User: The target is a DinB-like domain-containing protein from Bacillales.

Target sequence: MDSSSIMIDLLLIKYKADQKWTRKVIEQLSEEDIIWSPTPESNSIANLIAHISGAASYWFEAAYFGAPLIEDRSNEFEGGLQMSKEQALEISNKSYDCIIQVLEMMKADPKRLLEQPYLHYPTFNSALLNNQSTILEMLLHQFRHLPSHTGQIIYIAKMRKGSLMWDRNLIQHI

Starting minibinder: MTIEELKELFDSAAEAGNFDGLEEVAEVIFKEIRKNGKATDEEYLLLAAIALIISDEAFRRGMMDDDDD

Predicted structure:
Amino acid sequence: MDSSSIMIDLLLIKYKADQKWTRKVIEQLSEEDIIWSPTPESNSIANLIAHISGAASYWFEAAYFGAPLIEDRSNEFEGGLQMSKEQALEISNKSYDCIIQVLEMMKADPKRLLEQPYLHYPTFNSALLNNQSTILEMLLHQFRHLPSHTGQIIYIAKMRKGSLMWDRNLIQHI
Amino acid sequence: MTIEELKELFDSAAEAGNFDGLEEVAEVIFKEIRKNGKATDEEYLLLAAIALIISDEAFRRGMMDDDDD
Repeated sequence: MDSSSIMIDLLLIKYKADQKWTRKVIEQLSEEDIIWSPTPESNSIANLIAHISGAASYWFEAAYFGAPLIEDRSNEFEGGLQMSKEQALEISNKSYDCIIQVLEMMKADPKRLLEQPYLHYPTFNSALLNNQSTILEMLLHQFRHLPSHTGQIIYIAKMRKGSLMWDRNLIQHI
Repeated sequence: MTIEELKELFDSAAEAGNFDGLEEVAEVIFKEIRKNGKATDEEYLLLAAIALIISDEAFRRGMMDDDDD
């Protein structure tokens, strides 16, 4: 087993966990909880799901895999964004399925990691990413960033529900 | 910078919870990979370790209670 394959497998484990946790959280929420924001300037769970979906479409479908770029991502930050519980489940699951599928394809062709993406993140300019960044760099940047959104979804859900059913079961497995 | 020196910086930063230091190690590795056009096994594994540590911390911070309520 080569080290690039080991690295991708570790990412897959985490993304699959995030997919499962996100689904279990949404299943416990009301329609009102999905669109609720802690403050007028804070993201709702709907905003966070839209953001995860936008990242999957832009990075995993278009930038890394070469599918056509078709999204305006402005709704990710839109105050009052509407999303049903059914939509939240469908969109989040589909987004993680896409990420997982692209990572499995990269595992089969690891040379792709050292190439530049088909599309660059043109408005993003930081010390970590630029137009010379490889897919490896952008992929690991996404991996370091996207799990924070899962954490935020869980945090907002706890604000609404007080506690979540699955946390106690996970902790019992030492 | 050698891979051994990078591993020592990684160990120190990880033990101290110095996430900025972990990112700096990753940036050095990314620059070396760009220069060489290839990545070694040790570079992939070190990058994976860094990413997992930072990812777990980002997740935990998202889940932490906030005094602002």

Model: All structures and binding outcomes here are computed predictions, not laboratory measurements.

User: The first trial is A48L, at a binder alanine that rests on target M7. Which is predicted to bind more strongly, the variant or the start?

Model: The start, which stays. L48 keeps the old contact and reaches target L10, but binder L52 loses its own contact there, suggesting that the larger side chain crowds its neighbour.

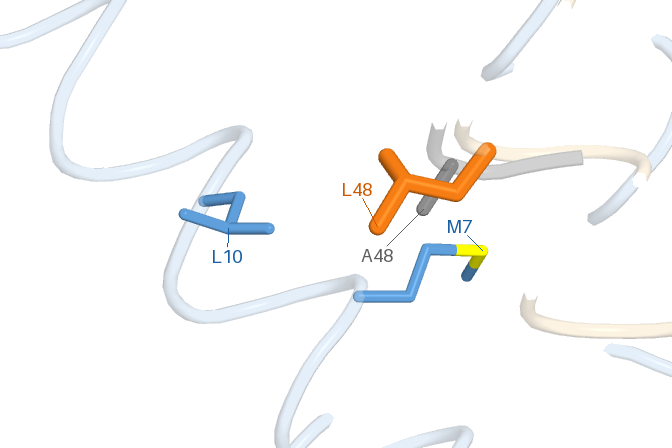
A48L beside target M7 and L10, with the old side chain gray, the new one orange and target residues blue. Each close-up shows one of several predicted models, with close polar atoms joined by dashes; a bond that most other predictions lack is treated as absent in the text.

User: Binder L45 touches target S3 and I6, and binder I54 touches target R144. Does binding get worse or better with L45N plus I54V?

Model: Most likely neither, by prediction, so both are dropped. N45 trades its packing for a hydrogen bond to target S3, and V54 still meets target R144. Binder L52 and D65 pick up target K14 and Y155, respectively, so gains may offset losses.

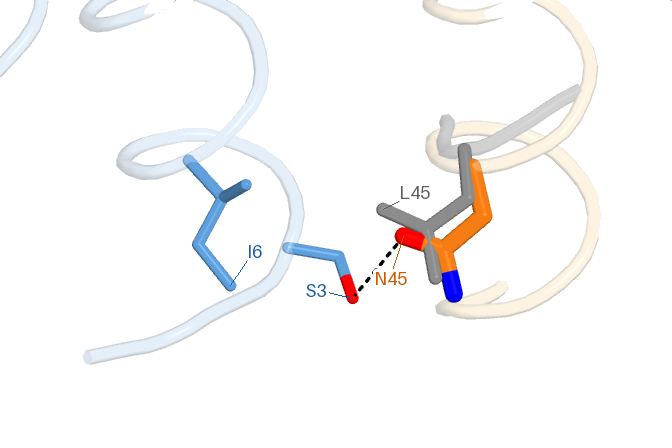
L45N beside target S3 and I6.

User: Binder E23 only grazes target L128 and R144, and binder D67, in the tail, has no lasting contact. Is E23Q with D67F an upgrade?

Model: Yes, a predicted upgrade, and both carry forward. Q23 remains at the same fringe, F67 settles against target Q152, and binder D65 gains target Y155. Extra packing or the removal of two negative charges could help, but neither replacement is tested alone.

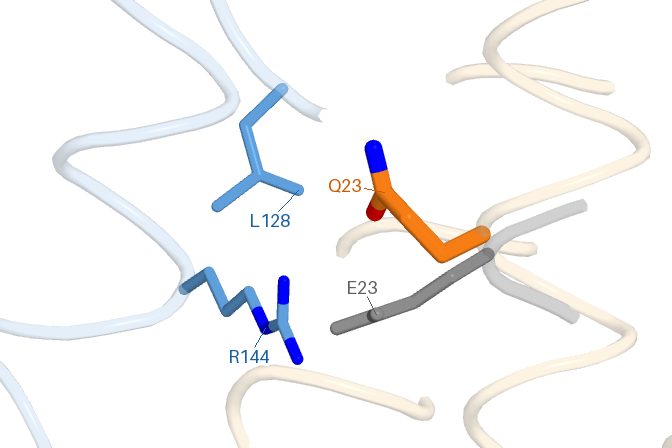
E23Q near target L128 and R144.

User: Binder L47 lies against target L140, and binder A48 against target M7. True or false: compared with the best design so far, L47A plus A48V changes binding very little.

Model: False; predicted binding deteriorates sharply, and the pair is discarded. No reliable pose emerges to show new contacts. Shortening the leucine may leave a hydrophobic gap, while valine may be too bulky where alanine fits.

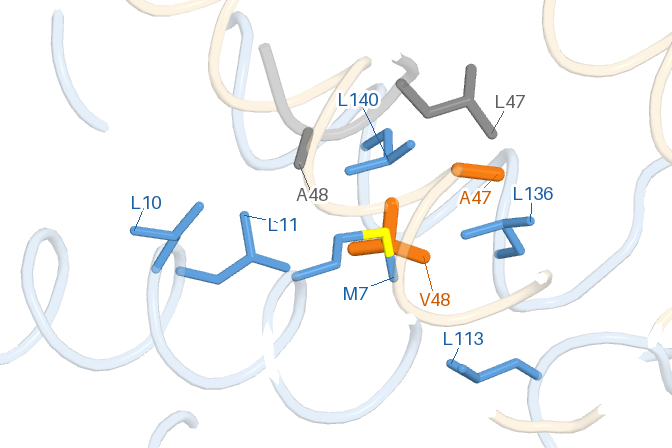
L47A and A48V, with the designs superimposed, near target M7, L10, L136 and L140.

User: Binder F30 sits on target L136, E137 and L140. How does F30L rank against the best design so far?

Model: They look equivalent in predicted binding, so phenylalanine stays. Leucine reaches the same residues, and binder Q23 now leans on target R144. This largely hydrophobic patch apparently does not require an aromatic ring.

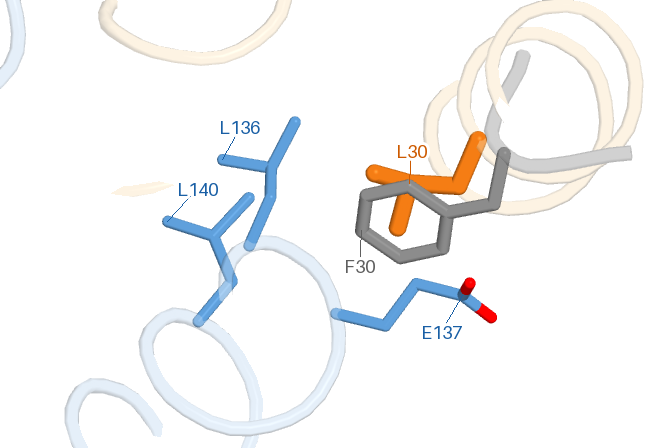
F30L beside target L136, E137 and L140.

User: Binder R34 forms a salt bridge with target E137, and binder F67 contacts target Q152. Is binding worse or better with R34F and F67N?

Model: Much worse, the predictions say, so neither is kept. The variant cannot be placed with confidence. Phenylalanine cannot make the salt bridge, and asparagine offers less packing surface than a ring; either loss could matter.

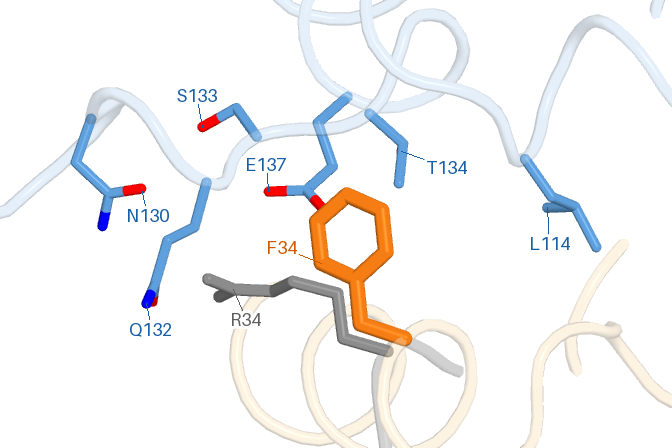
R34F, with the designs superimposed, near target Q132, S133 and E137.

User: Binder I54 rests against target R144. Is I54L by itself an upgrade?

Model: Yes, it is a predicted upgrade and becomes the best design so far. L54 touches the same arginine, so the contacts do not explain the gain. Unlike isoleucine and valine, leucine does not branch next to the backbone, which may suit this helix better.

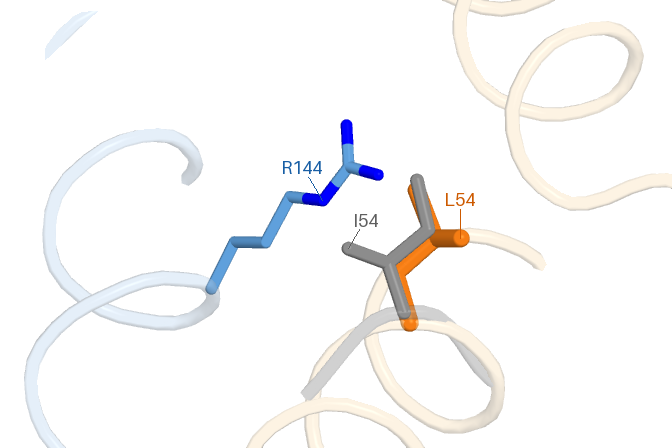
I54L beside target R144.

User: True or false: F30R, replacing the ring that covers target L136, E137 and L140, changes binding very little.

Model: False; modelled binding falls steeply, and phenylalanine stays. The binder adopts a different pose in which its R30 has no stable partner. Despite the nearby glutamate, burying a charge against two leucines is probably too costly.

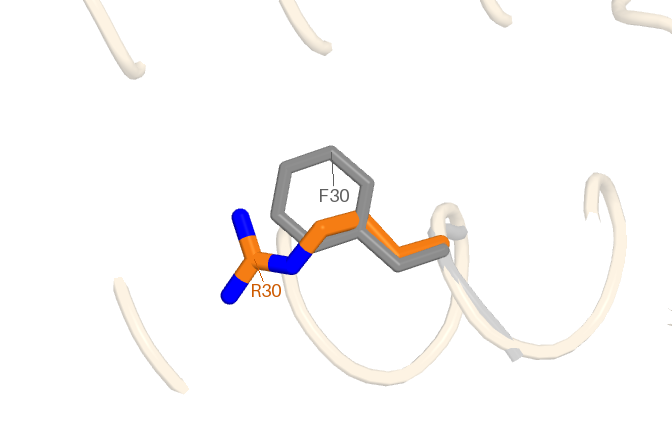
F30R, with the designs superimposed.

User: This trial pairs F30L, on that same patch, with M63Y, at a methionine touching target G151 and I154. Which is predicted to bind more strongly, the variant or the best design so far?

Model: The best design so far, which stands. L30 keeps the patch, and Y63 keeps both contacts while adding packing and a hydrogen bond with target K158. However, binder Q23 loses target L128, binder R34 loses target Q132, and binder E27 is no longer close to the like-charged target E137. Since F30L alone is neutral in an earlier design, suspicion falls on the bulky tyrosine or the combination.

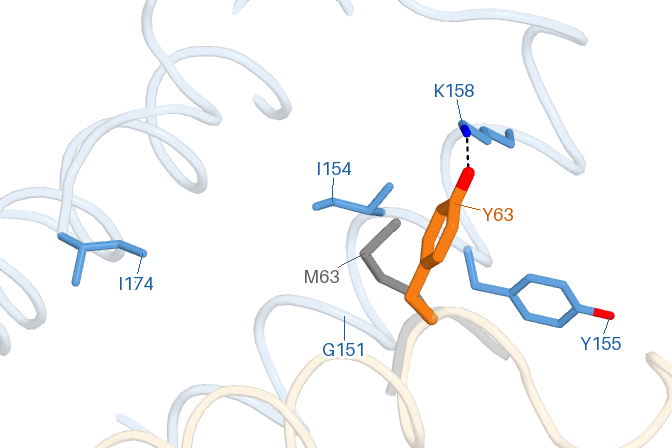
M63Y near target G151, I154 and K158.

User: Binder E27 touches target L128 and lies near target E137, while binder R60 hydrogen-bonds to the backbone of target I174. Do E27Q and R60L make binding worse or better?

Model: Most likely neither, as computed, so they are left behind. Q27 keeps the leucine contact without the like-charge pairing, while L60 has no steady hold on the target. Relieved repulsion might balance the lost hydrogen bond, or both may matter little.

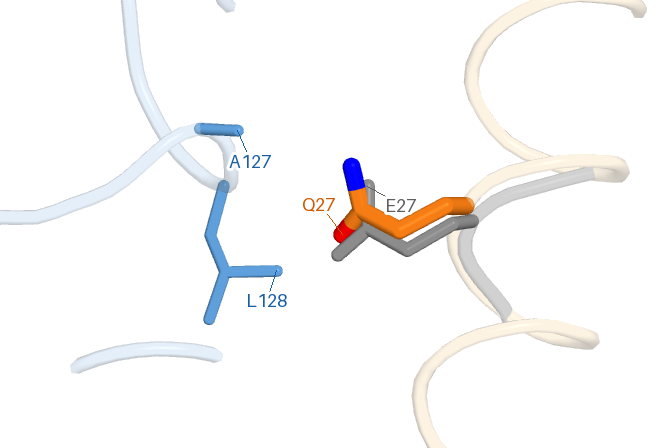
E27Q beside target A127 and L128.

User: Back at the binder phenylalanine on target L136, E137 and L140, is F30I an upgrade?

Model: No, a large predicted downgrade, and it is dropped. I30 retains only target E137. Binder Y44 loses target L136 and binder Q23 loses target L128, although binder R34 gains a hydrogen bond to the backbone of target Q132. Because leucine is tolerated here, shape seems to matter: isoleucine's early branch may keep it from reaching the target's leucines.

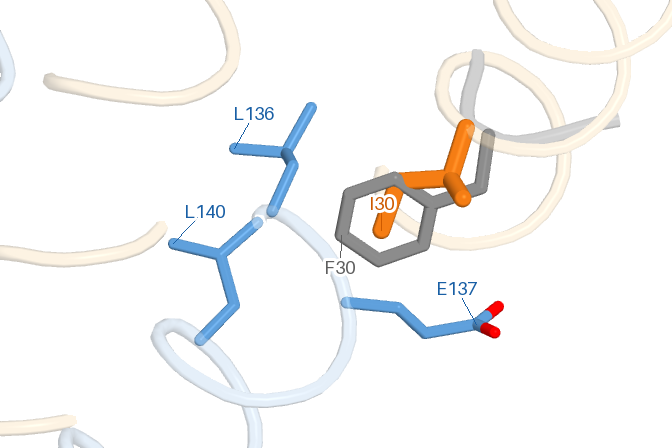
F30I beside target L136, E137 and L140.

User: True or false: R60Y, at the arginine bonded to the backbone of target I174, changes binding very little.

Model: True in the predictions, so arginine stays. Y60 merely brushes that residue. Meanwhile, binder S55 gains a hydrogen bond to the backbone of target F143, and binder D56 a salt bridge with target K14. The arginine's bond appears dispensable, or at least easily offset.

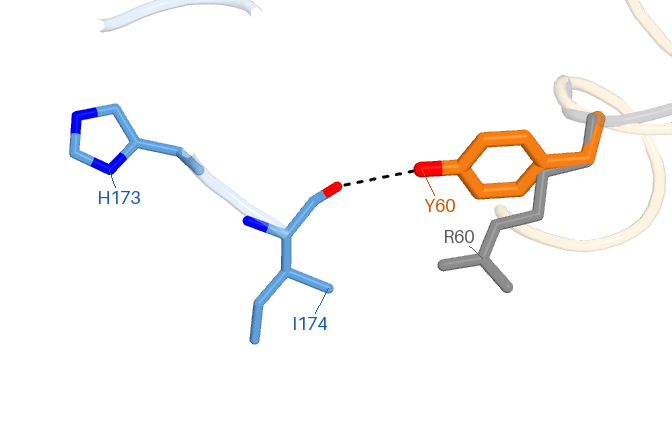
R60Y near target H173 and I174.

User: Binder E27 contacts target L128 near target E137, and binder R34 touches target Q132 and pairs with that same glutamate. How does E27K with R34Q rank against the best design so far?

Model: The best design so far is predicted to bind far more strongly and is retained. The variant has no dependable pose. Both trials that remove binder R34 fare badly, which points to its salt bridge, though each includes a second replacement.

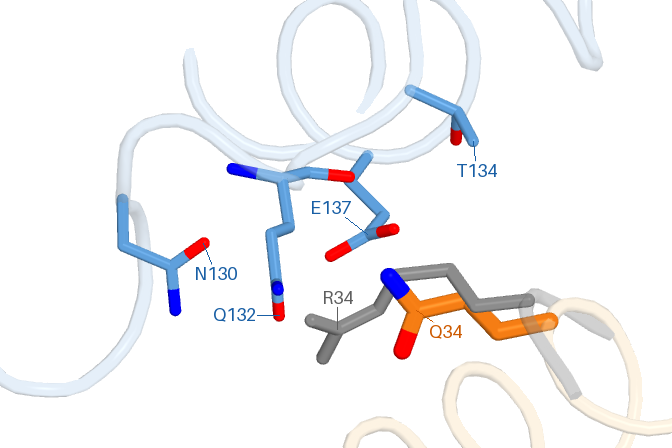
R34Q, with the designs superimposed, near target N130, Q132, T134 and E137.

User: Binder D20 and D56 only skim target R144 and I174, respectively. Is binding worse or better with D20E plus D56P?

Model: It is expected to be much worse, so neither carries forward. Neither new residue holds a contact, and binder Q23, F30 and L45 lose target L128, L136 and I6, respectively. Proline lacks the backbone hydrogen a helix needs and could distort the binding face, though this trial does not isolate it.

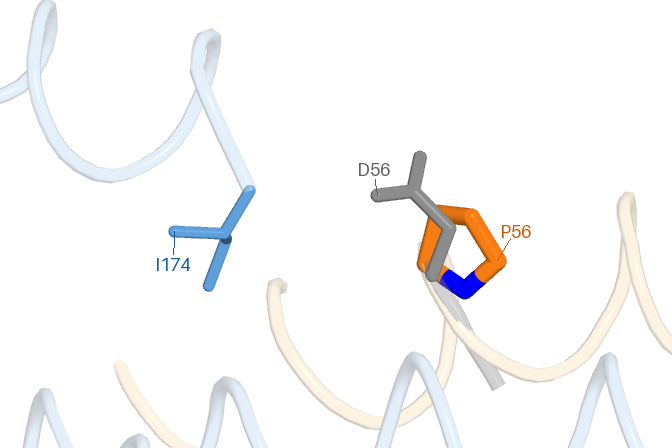
D56P near target I174.

User: F30Y adds a hydroxyl to the ring on target L136, E137 and L140. Is that an upgrade?

Model: No, a severe downgrade in the predictions, and it is set aside. The pose changes, leaving binder Y30 without a consistent contact. The patch may have neither room nor a suitable hydrogen-bond partner for the hydroxyl.

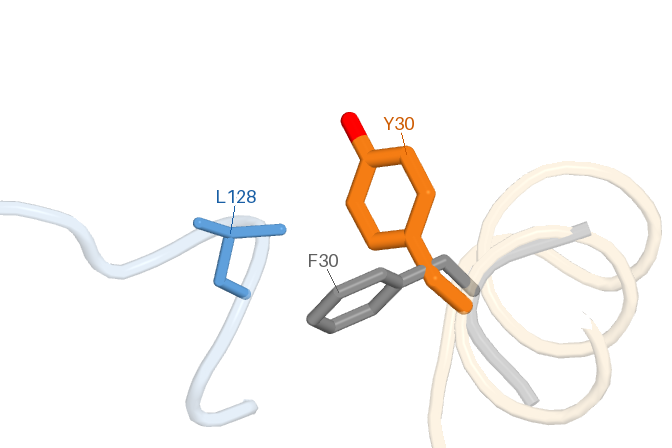
F30Y, with the designs superimposed and target L128 shown.

User: Binder G62 makes a backbone-to-backbone hydrogen bond with target Q152. True or false: G62F changes binding very little.

Model: False; computed binding deteriorates greatly, so glycine stays. With no trustworthy pose the reason is uncertain, but glycine probably lets the backbones approach more closely than a bulky ring allows.

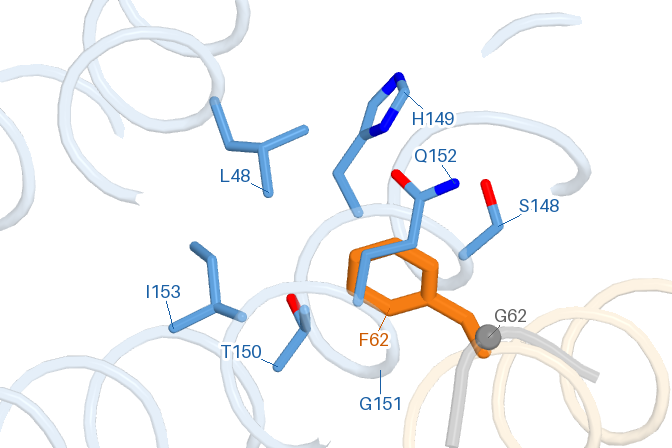
G62F, with the designs superimposed, near target S148, G151 and Q152.

User: Which design is best overall?

Model: The one carrying E23Q, I54L and D67F, which is predicted to bind better than the start and has a confidently modelled interface.

Final sequence: MTIEELKELFDSAAEAGNFDGLQEVAEVIFKEIRKNGKATDEEYLLLAAIALILSDEAFRRGMMDDFDD

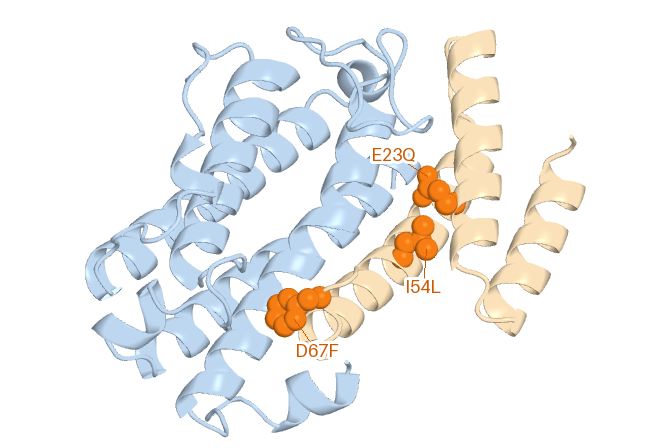
The whole final complex, with the target pale blue, the binder pale orange and the side chains from E23Q, I54L and D67F as orange spheres.

User: What does this target want from a binder?

Model: The predictions favor a closely fitted hydrophobic face. Binder position 30 suits phenylalanine or leucine against target L136 and L140. Nearby, they favor keeping binder L47 on target L140 and a small alanine at 48 against target M7. Leucine is preferred at 54, beside target R144, and glycine at 62, against the backbone of target Q152. Binder Y44 and F59 also pack broadly, though no trial tests them.

Around that face, they favor retaining binder R34 opposite target E137, and Q23 together with F67. In the final model, that glutamine hydrogen-bonds to target R144 and that phenylalanine rests on target Y155. These preferences come from paired replacements and are less certain. Binder position 60 looks tolerant.

They disfavor arginine, tyrosine or isoleucine at binder position 30, added bulk at 48 or 62, probably proline at 56, and possibly tyrosine at 63.